# Shaping a nanobody for an ArsR-type domain

A phenylalanine sits on a helix of the target, an HTH arsR-type domain-containing protein from unclassified Candidatus Saccharibacteria, with arginines and tyrosines nearby. The binder is a nanobody. Every structure and binding effect described here is computed, and none is measured.

Target sequence: MMNVRQVEKIVKGFANRRRIQILMIIENNPGITLYEIAQKAKIRFRNASEHTRKLAEAELIVKKYKAQTVEHRLTDRGRKALKFCRIIE

Starting nanobody: QVQLQESGGGLVQPGGSLRLSCAASGSISSALETGWYRQPPGKQREWVATIFDDGSTDYADSVKGRFAISRDNAKNTVYLQMNDLKPEDTAVYYCNAIWRGGASWGQGTQVTVSS

The two are predicted to dock like this:
């Protein structure tokens, strides 16, 4: 049986053109930093900061907190979200 | 490498208040963002609040309206005012700063909310 409440949280996490773009950037650049995400997505740093937090809250990405950096990687759920997007485009 | 040191943690009763400080060894004004994270017992580190270089702020939903982040560039210090504290706010609180070349983290300060 589908947990519709959890599905809603996941879908809201990537229902945004910038967050979909960021998922693709992270897919192609595992371990990418926040500043690099902002540069590749051509958005302001604070927008990248906000979007990646929303993606992490939806469990679509993982933030790896290193001593001198914060790295970003897709979860299995994030990979599935991108697959869904490619199916319906 | 800018070093960060948290202070101001402690034991407080539910409904109480604490003010955390994060002192930087260098200029905090060049950071793209500075902020607070927390790690509750047995859980993963979670975001709490951020203040950006332009002074704008953002908060996790669980603390919005109760916590306030601020920055004093002259003192190279970021603050987290925590009001109406709840047992769920019990955690080690970490500050961080992010700039173009990297990030720094503090060592953490314990906040315990308990009767």
């Amino acid at each position: 049986m589908m947990n519709v409440r959890q599905v809603e949280k996941i879908v809201k996490g990537f229902a945004n053109r910038r967050r979909i773009q960021i998922l693709m950037i992270i897919e192609n650049n595992p371990g990418i930093t926040l500043y690099e995400i902002a540069q590749k997505a051509k958005i302001r740093f604070r927008n990248a900061s906000e979007h990646t937090r929303k993606l992490a809250e939806a469990e679509l990405i993982v933030k790896k907190y290193k001593a001198q950096t914060v790295e970003h990687r897709l979860t299995d759920r994030g990979r599935k979200a991108l697959k869904f997007c490619r199916i319906i485009e | 490498q800018v070093q960060l040191q948290e202070s101001g943690g402690g034991l407080v009763q539910p409904g109480g208040s604490l003010r955390l400080s994060c002192a930087a060894s260098g200029s905090i004004s060049s950071a793209l963002e500075t902020g607070w994270y927390r790690q509750p017992p047995g859980k993963q580190r979670e975001w709490v609040a951020t203040i950006f270089d332009d002074g704008s702020t953002d908060y996790a939903d669980s603390v919005k309206g109760r916590f306030a982040i601020s920055r004093d560039n002259a003192k190279n210090t970021v603050y987290l005012q925590m009001n109406d504290l709840k047992p769920e706010d019990t955690a080690v609180y970490y500050c961080n700063a992010i700039w173009r070349g990297g990030a720094s983290w503090g060592q953490g300060t314990q906040v315990t909310v308990s009767s």

Numbering is sequential along each chain, with no antibody scheme. At the start, the nanobody's CDR1 meets the target's Y35, F45 and S49, while CDR2 faces R46 and R53. CDR3 reaches Y35, F45 and the loop around Q68. Each trial alters the parent, meaning the best design so far, and all changes are to the binder.

## L32→Y and T57→E

In predicted binding, is L32→Y with T57→E an improvement or a regression? A large regression. In the parent, CDR1's L32 rests against the target's Y35 and F45, and CDR2's T57 only grazes R46. The variant cannot be placed reliably, so contacts cannot show which change is responsible.

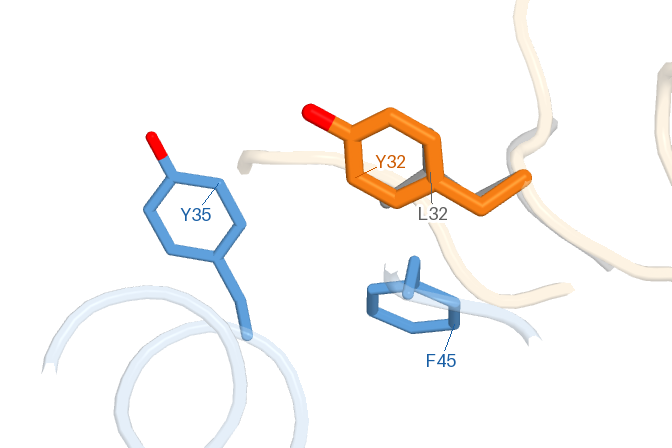
L32→Y beside the target's Y35 and F45, with the old side chain gray, the new one orange and target residues blue. Throughout, dashed lines are the polar contacts of just the one model drawn; the text goes by what most predictions agree on, which may be fewer bonds.

## T34→V and A103→E

Do T34→V and A103→E give the target a stronger partner? No, the prediction is an equivalent one, and neither is kept. Binder position 34 makes no lasting contact either way. In CDR3, A103 touches the target's T69 and shares a backbone hydrogen bond with Q68. Glutamate trades these for a salt bridge to K63 and packing on Y65 and V70, while the binder's Y37 leaves Y65. Gains and losses may cancel.

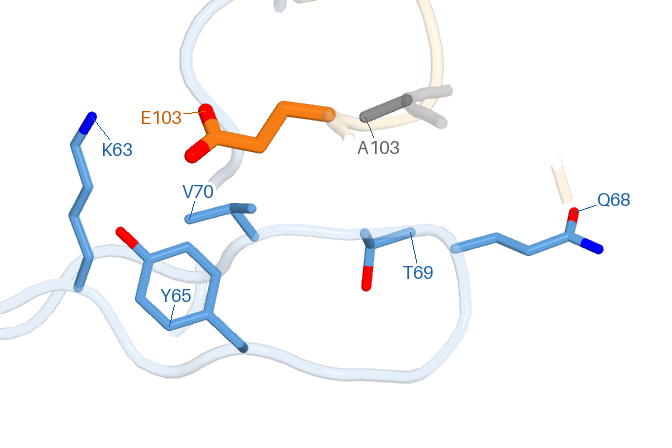
A103→E with the target's K63, Y65, Q68, T69 and V70.

## F52→Y and I98→T

If we make F52→Y and I98→T, do we lose affinity? No, we are predicted to gain it, and this variant becomes the parent. CDR2's F52 lies against the target's R46 and S49; tyrosine stays on R46 and hydrogen-bonds to R53. In CDR3, the smaller threonine still touches the target's F45. Framework W105 gains the target's V70 as Y37 loses Y65. Either change could supply the benefit.

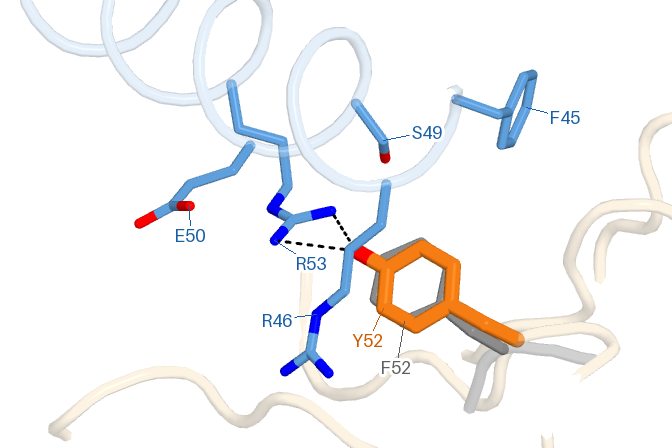
F52→Y with the target's F45, R46, S49, E50 and R53.

## Y52→K and A103→Q

Is binding better after Y52→K and A103→Q? No, it is predicted to be worse. The nanobody adopts a different pose. Lysine gives up tyrosine's contacts with the target's R46 and R53 and lies against R44, a like charge. Glutamine reaches the target's Y35 and F45 and bonds to the Q68 backbone. A positive side chain plausibly suits this arginine-rich surface poorly.

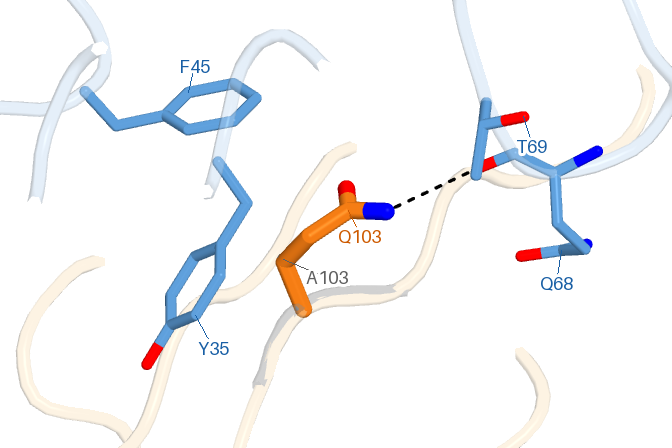
A103→Q with the target's Y35, F45, Q68 and T69, the old binder overlaid on the new pose.

## E33→H and S56→E

Suppose E33→H and S56→E were present. Would the nanobody be a poorer binder? Yes, a far poorer one by prediction. The parent's E33, in CDR1, lies on the target's F45 and hydrogen-bonds to S49, while S56, in CDR2, bonds to R46. With both replaced, no dependable pose emerges.

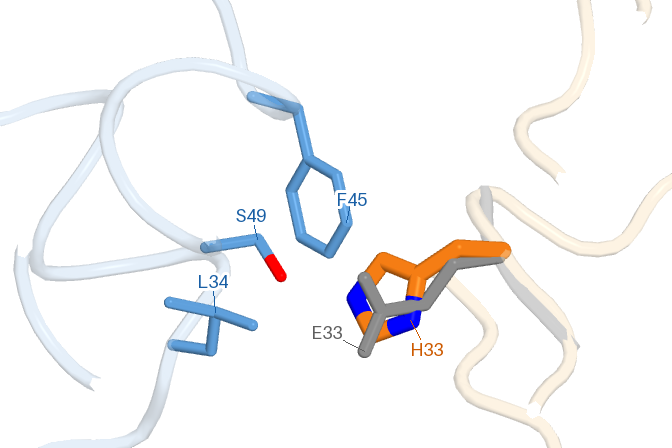
E33→H with the target's L34, F45 and S49, overlaid on the parent's pose.

## Y52→F and S56→T

Does Y52→F with S56→T improve or worsen computed binding? Neither; it performs on par, and the parent stays. Phenylalanine loses the bond to the target's R53 but covers F45, R46 and S49. Threonine preserves serine's hydrogen bond to R46. This suggests that tyrosine's hydroxyl is dispensable, and that I98→T may have contributed to the earlier gain.

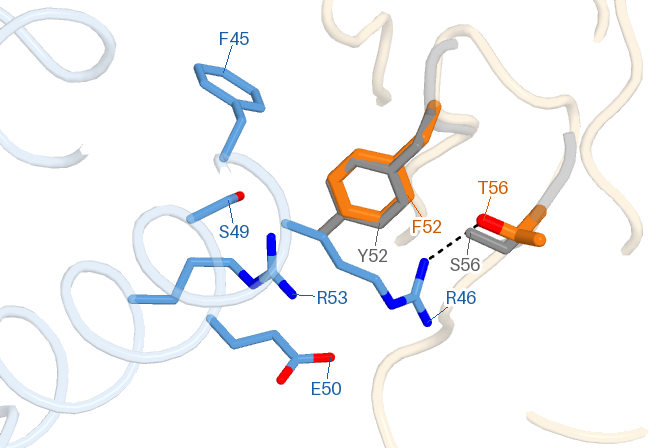
Y52→F and S56→T with the target's F45, R46, S49, E50 and R53.

## Y52→H and R100→L

Would Y52→H and R100→L make a stronger partner? No, a weaker one is expected. Histidine still touches the target's R46 but lacks the bond to R53. In CDR3, leucine rests on the target's Y35, as arginine did. Since phenylalanine also lacks that bond, the smaller ring or the loss of arginine may matter more.

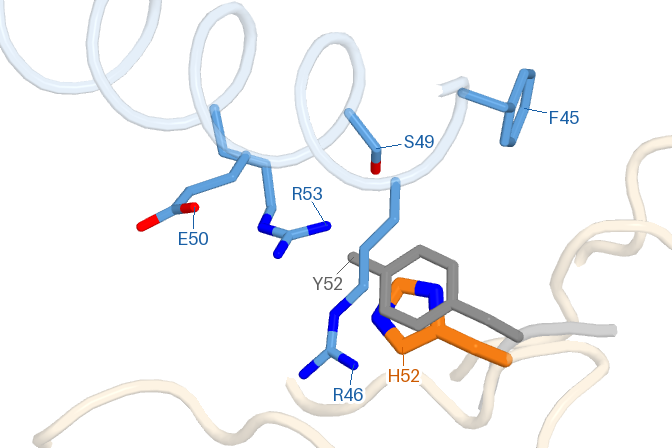
Y52→H with the target's F45, R46, S49, E50 and R53.

## L32→Y and S56→Q

Do L32→Y and S56→Q cost affinity? Yes, predicted affinity falls sharply, and the pose becomes uncertain. Larger side chains replace both the leucine against the target's Y35 and F45 and the serine bonded to R46. Tyrosine at 32 has now accompanied a steep fall with different partners, which casts suspicion on it.

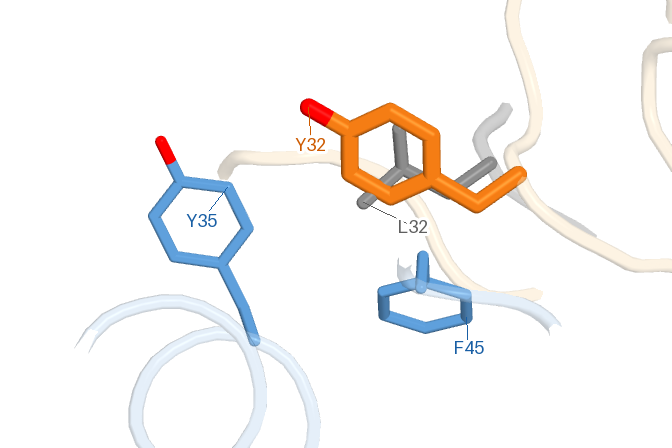
L32→Y with the target's Y35 and F45.

## L32→F and D58→N

Is binding better with L32→F and D58→N, or not? It is modelled as worse. Phenylalanine retains leucine's contacts with the target's Y35 and F45. CDR2's D58 forms a salt bridge with the target's R53 despite the like charge of E50 nearby, whereas neutral asparagine only brushes this patch. The binder's Y52 also loses R53, and W105 loses V70. The missing charge is a plausible cause, though it is not tested alone.

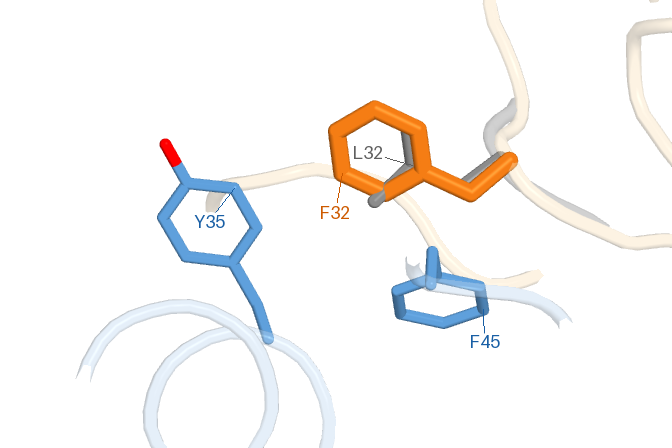
L32→F with the target's Y35 and F45.

## G101→R and A103→N

With G101→R and A103→N, would the nanobody be a poorer binder? No, it is predicted to be far better, and it becomes the parent. CDR3 position 101 has no stable target contact before or after. Asparagine keeps the backbone bond to the target's Q68 and packs on V70 in place of T69, while W105 leaves V70. The binder's D58 gains a salt bridge to R46 and escapes E50. The nanobody may be better seated overall, but neither change can claim the credit alone.

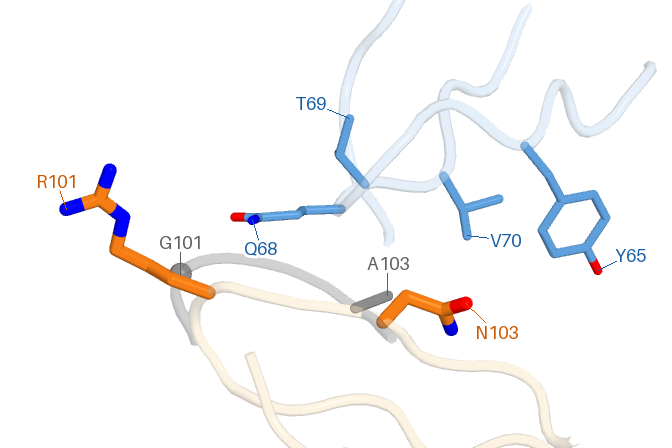
A103→N and G101→R with the target's Y65, Q68, T69 and V70.

## E33→S and S56→G

Is E33→S with S56→G a step forward or back? A long step back in predicted binding. Serine scarcely reaches the target's F45 and loses glutamate's bond to S49; glycine loses the bond to R46. The binder's Y52 picks up a bond to S49, but N103 leaves V70. Both new residues seem too short for their predecessors' jobs.

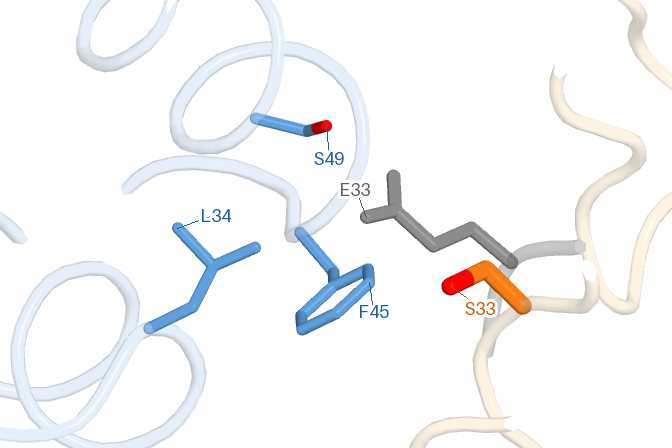
E33→S with the target's L34, F45 and S49.

## Y52→R and R100→P

Do Y52→R and R100→P give the target a stronger partner? No, a much weaker one is predicted, with no trustworthy pose. In this parent, Y52 lies on the target's R46 and S49, and R100 on Y35. The new arginine may repel R46, and proline may distort CDR3.

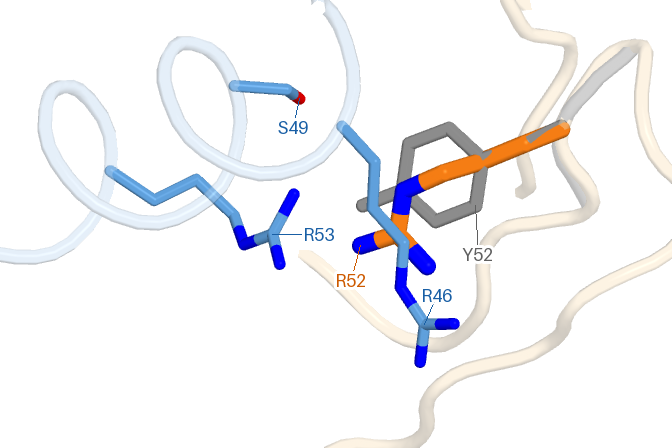
Y52→R with the target's R46, S49 and R53, overlaid on the parent's pose.

## S56→D and G102→L

If we make S56→D and G102→L, do we lose affinity? Yes, computed affinity falls. Aspartate turns the hydrogen bond with the target's R46 into a salt bridge, and leucine in CDR3 packs on Q68, which glycine only skims. However, the binder's D58 loses its own bridge to R46 and again sits near E50. The aspartates may compete for the same arginine.

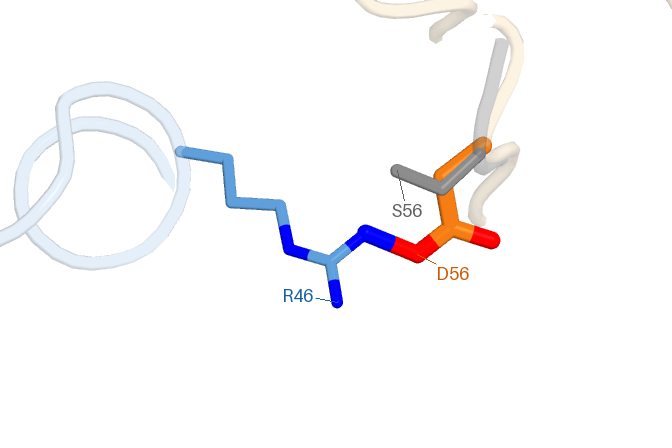
S56→D with the target's R46.

## E33→F and N103→L

Is binding better after E33→F and N103→L? No, it is predicted to be far worse, and the model finds no convincing placement. Hydrophobic side chains replace the glutamate bonded to the target's S49 and the asparagine beside Q68 and V70. Their separate effects remain unknown.

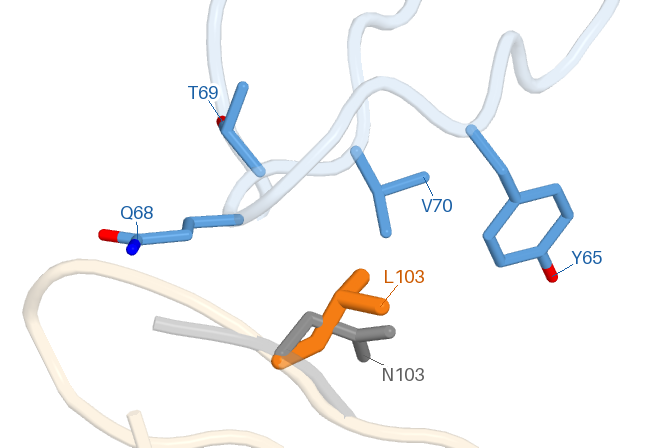
N103→L with the target's Y65, Q68, T69 and V70, overlaid on the parent's pose.

## E33→M and Y52→F

Suppose E33→M and Y52→F were present. Would binding suffer? Yes, heavily, in the prediction. Methionine touches the target's L34 and F45 but loses the bond to S49. Phenylalanine keeps R46 and S49 and adds F45, while the binder's D58 loses its bridge to R46. Because Y52→F was tolerated earlier, losing glutamate is the likelier cause: packing apparently cannot replace its polar tip.

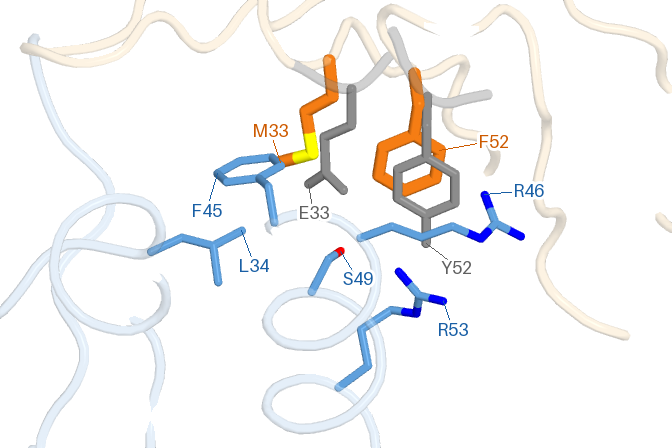
Y52→F and E33→M with the target's L34, F45, R46, S49 and R53.

## L32→Y and N103→G

Is L32→Y with N103→G an improvement or a regression? The computation gives a large regression. Tyrosine still meets the target's Y35 and F45, but glycine loses the backbone bond to Q68 and the packing on V70. The binder's N96 gains a bond to Y65, and D58 moves near E50. Glycine may loosen CDR3, though tyrosine remains a suspect too.

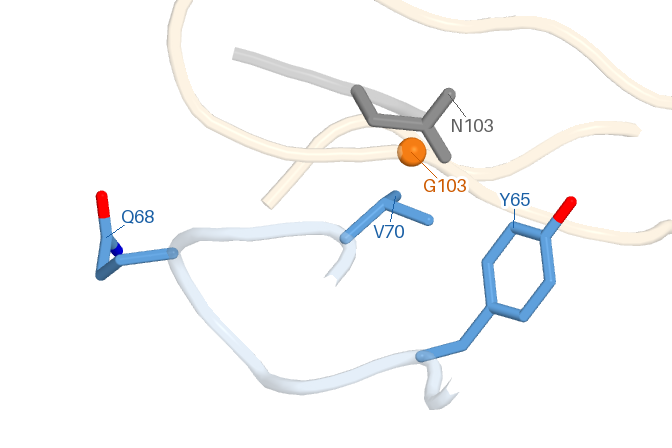
N103→G with the target's Y65, Q68 and V70.

## L32→K and Y52→P

Would L32→K and Y52→P make a stronger partner? No, a far weaker one is expected, without a reliable pose. Lysine puts a charge where leucine meets the target's Y35 and F45. Proline removes the ring against R46 and S49 and may bend CDR2.

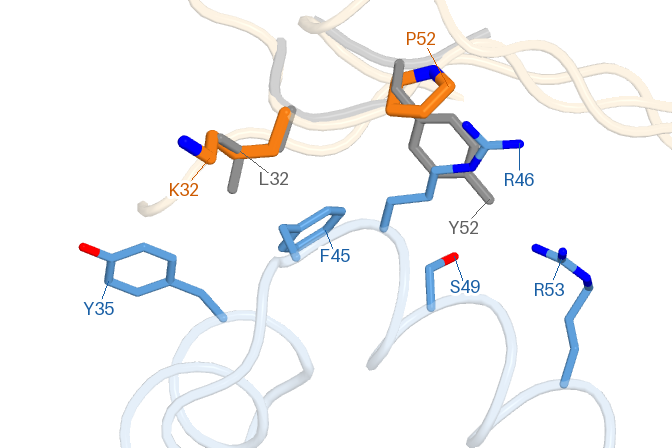
Y52→P and L32→K with the target's Y35, F45, R46, S49 and R53, overlaid on the parent's pose.

## The resulting design

The best design carries F52→Y, I98→T, G101→R and A103→N. It is predicted to bind far better than the start, with moderate confidence in the modelled interface.

Final nanobody: QVQLQESGGGLVQPGGSLRLSCAASGSISSALETGWYRQPPGKQREWVATIYDDGSTDYADSVKGRFAISRDNAKNTVYLQMNDLKPEDTAVYYCNATWRRGNSWGQGTQVTVSS

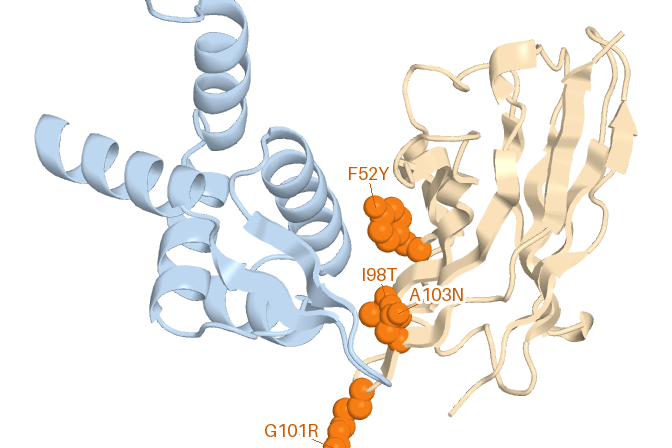
The whole final complex, with the target pale blue, the binder pale orange and side chains that differ from the start as orange spheres.

## What this target wants

Because changes came in pairs, these preferences are inferences. Against the target's Y35 and F45, the predictions favor leucine at binder position 32. They favor glutamate at 33, which combines packing on F45 with a hydrogen bond to S49.

Around the target's R46 and R53, they favor tyrosine or phenylalanine at binder position 52, a small hydroxyl side chain at 56, and aspartate at 58 bridging both arginines. In CDR3, the favored combination has T98 and R101, with R100 on the target's Y35 and N103 backbone-bonded to Q68 and touching V70. Framework Q1, W47 and W105 add packing on the target's Q68, R53 and Y65, respectively.

The predictions argue against aromatics or lysine at binder position 32, replacing E33, positive charge at 52, an acid at 56, neutralizing D58, and proline at 52 or 100.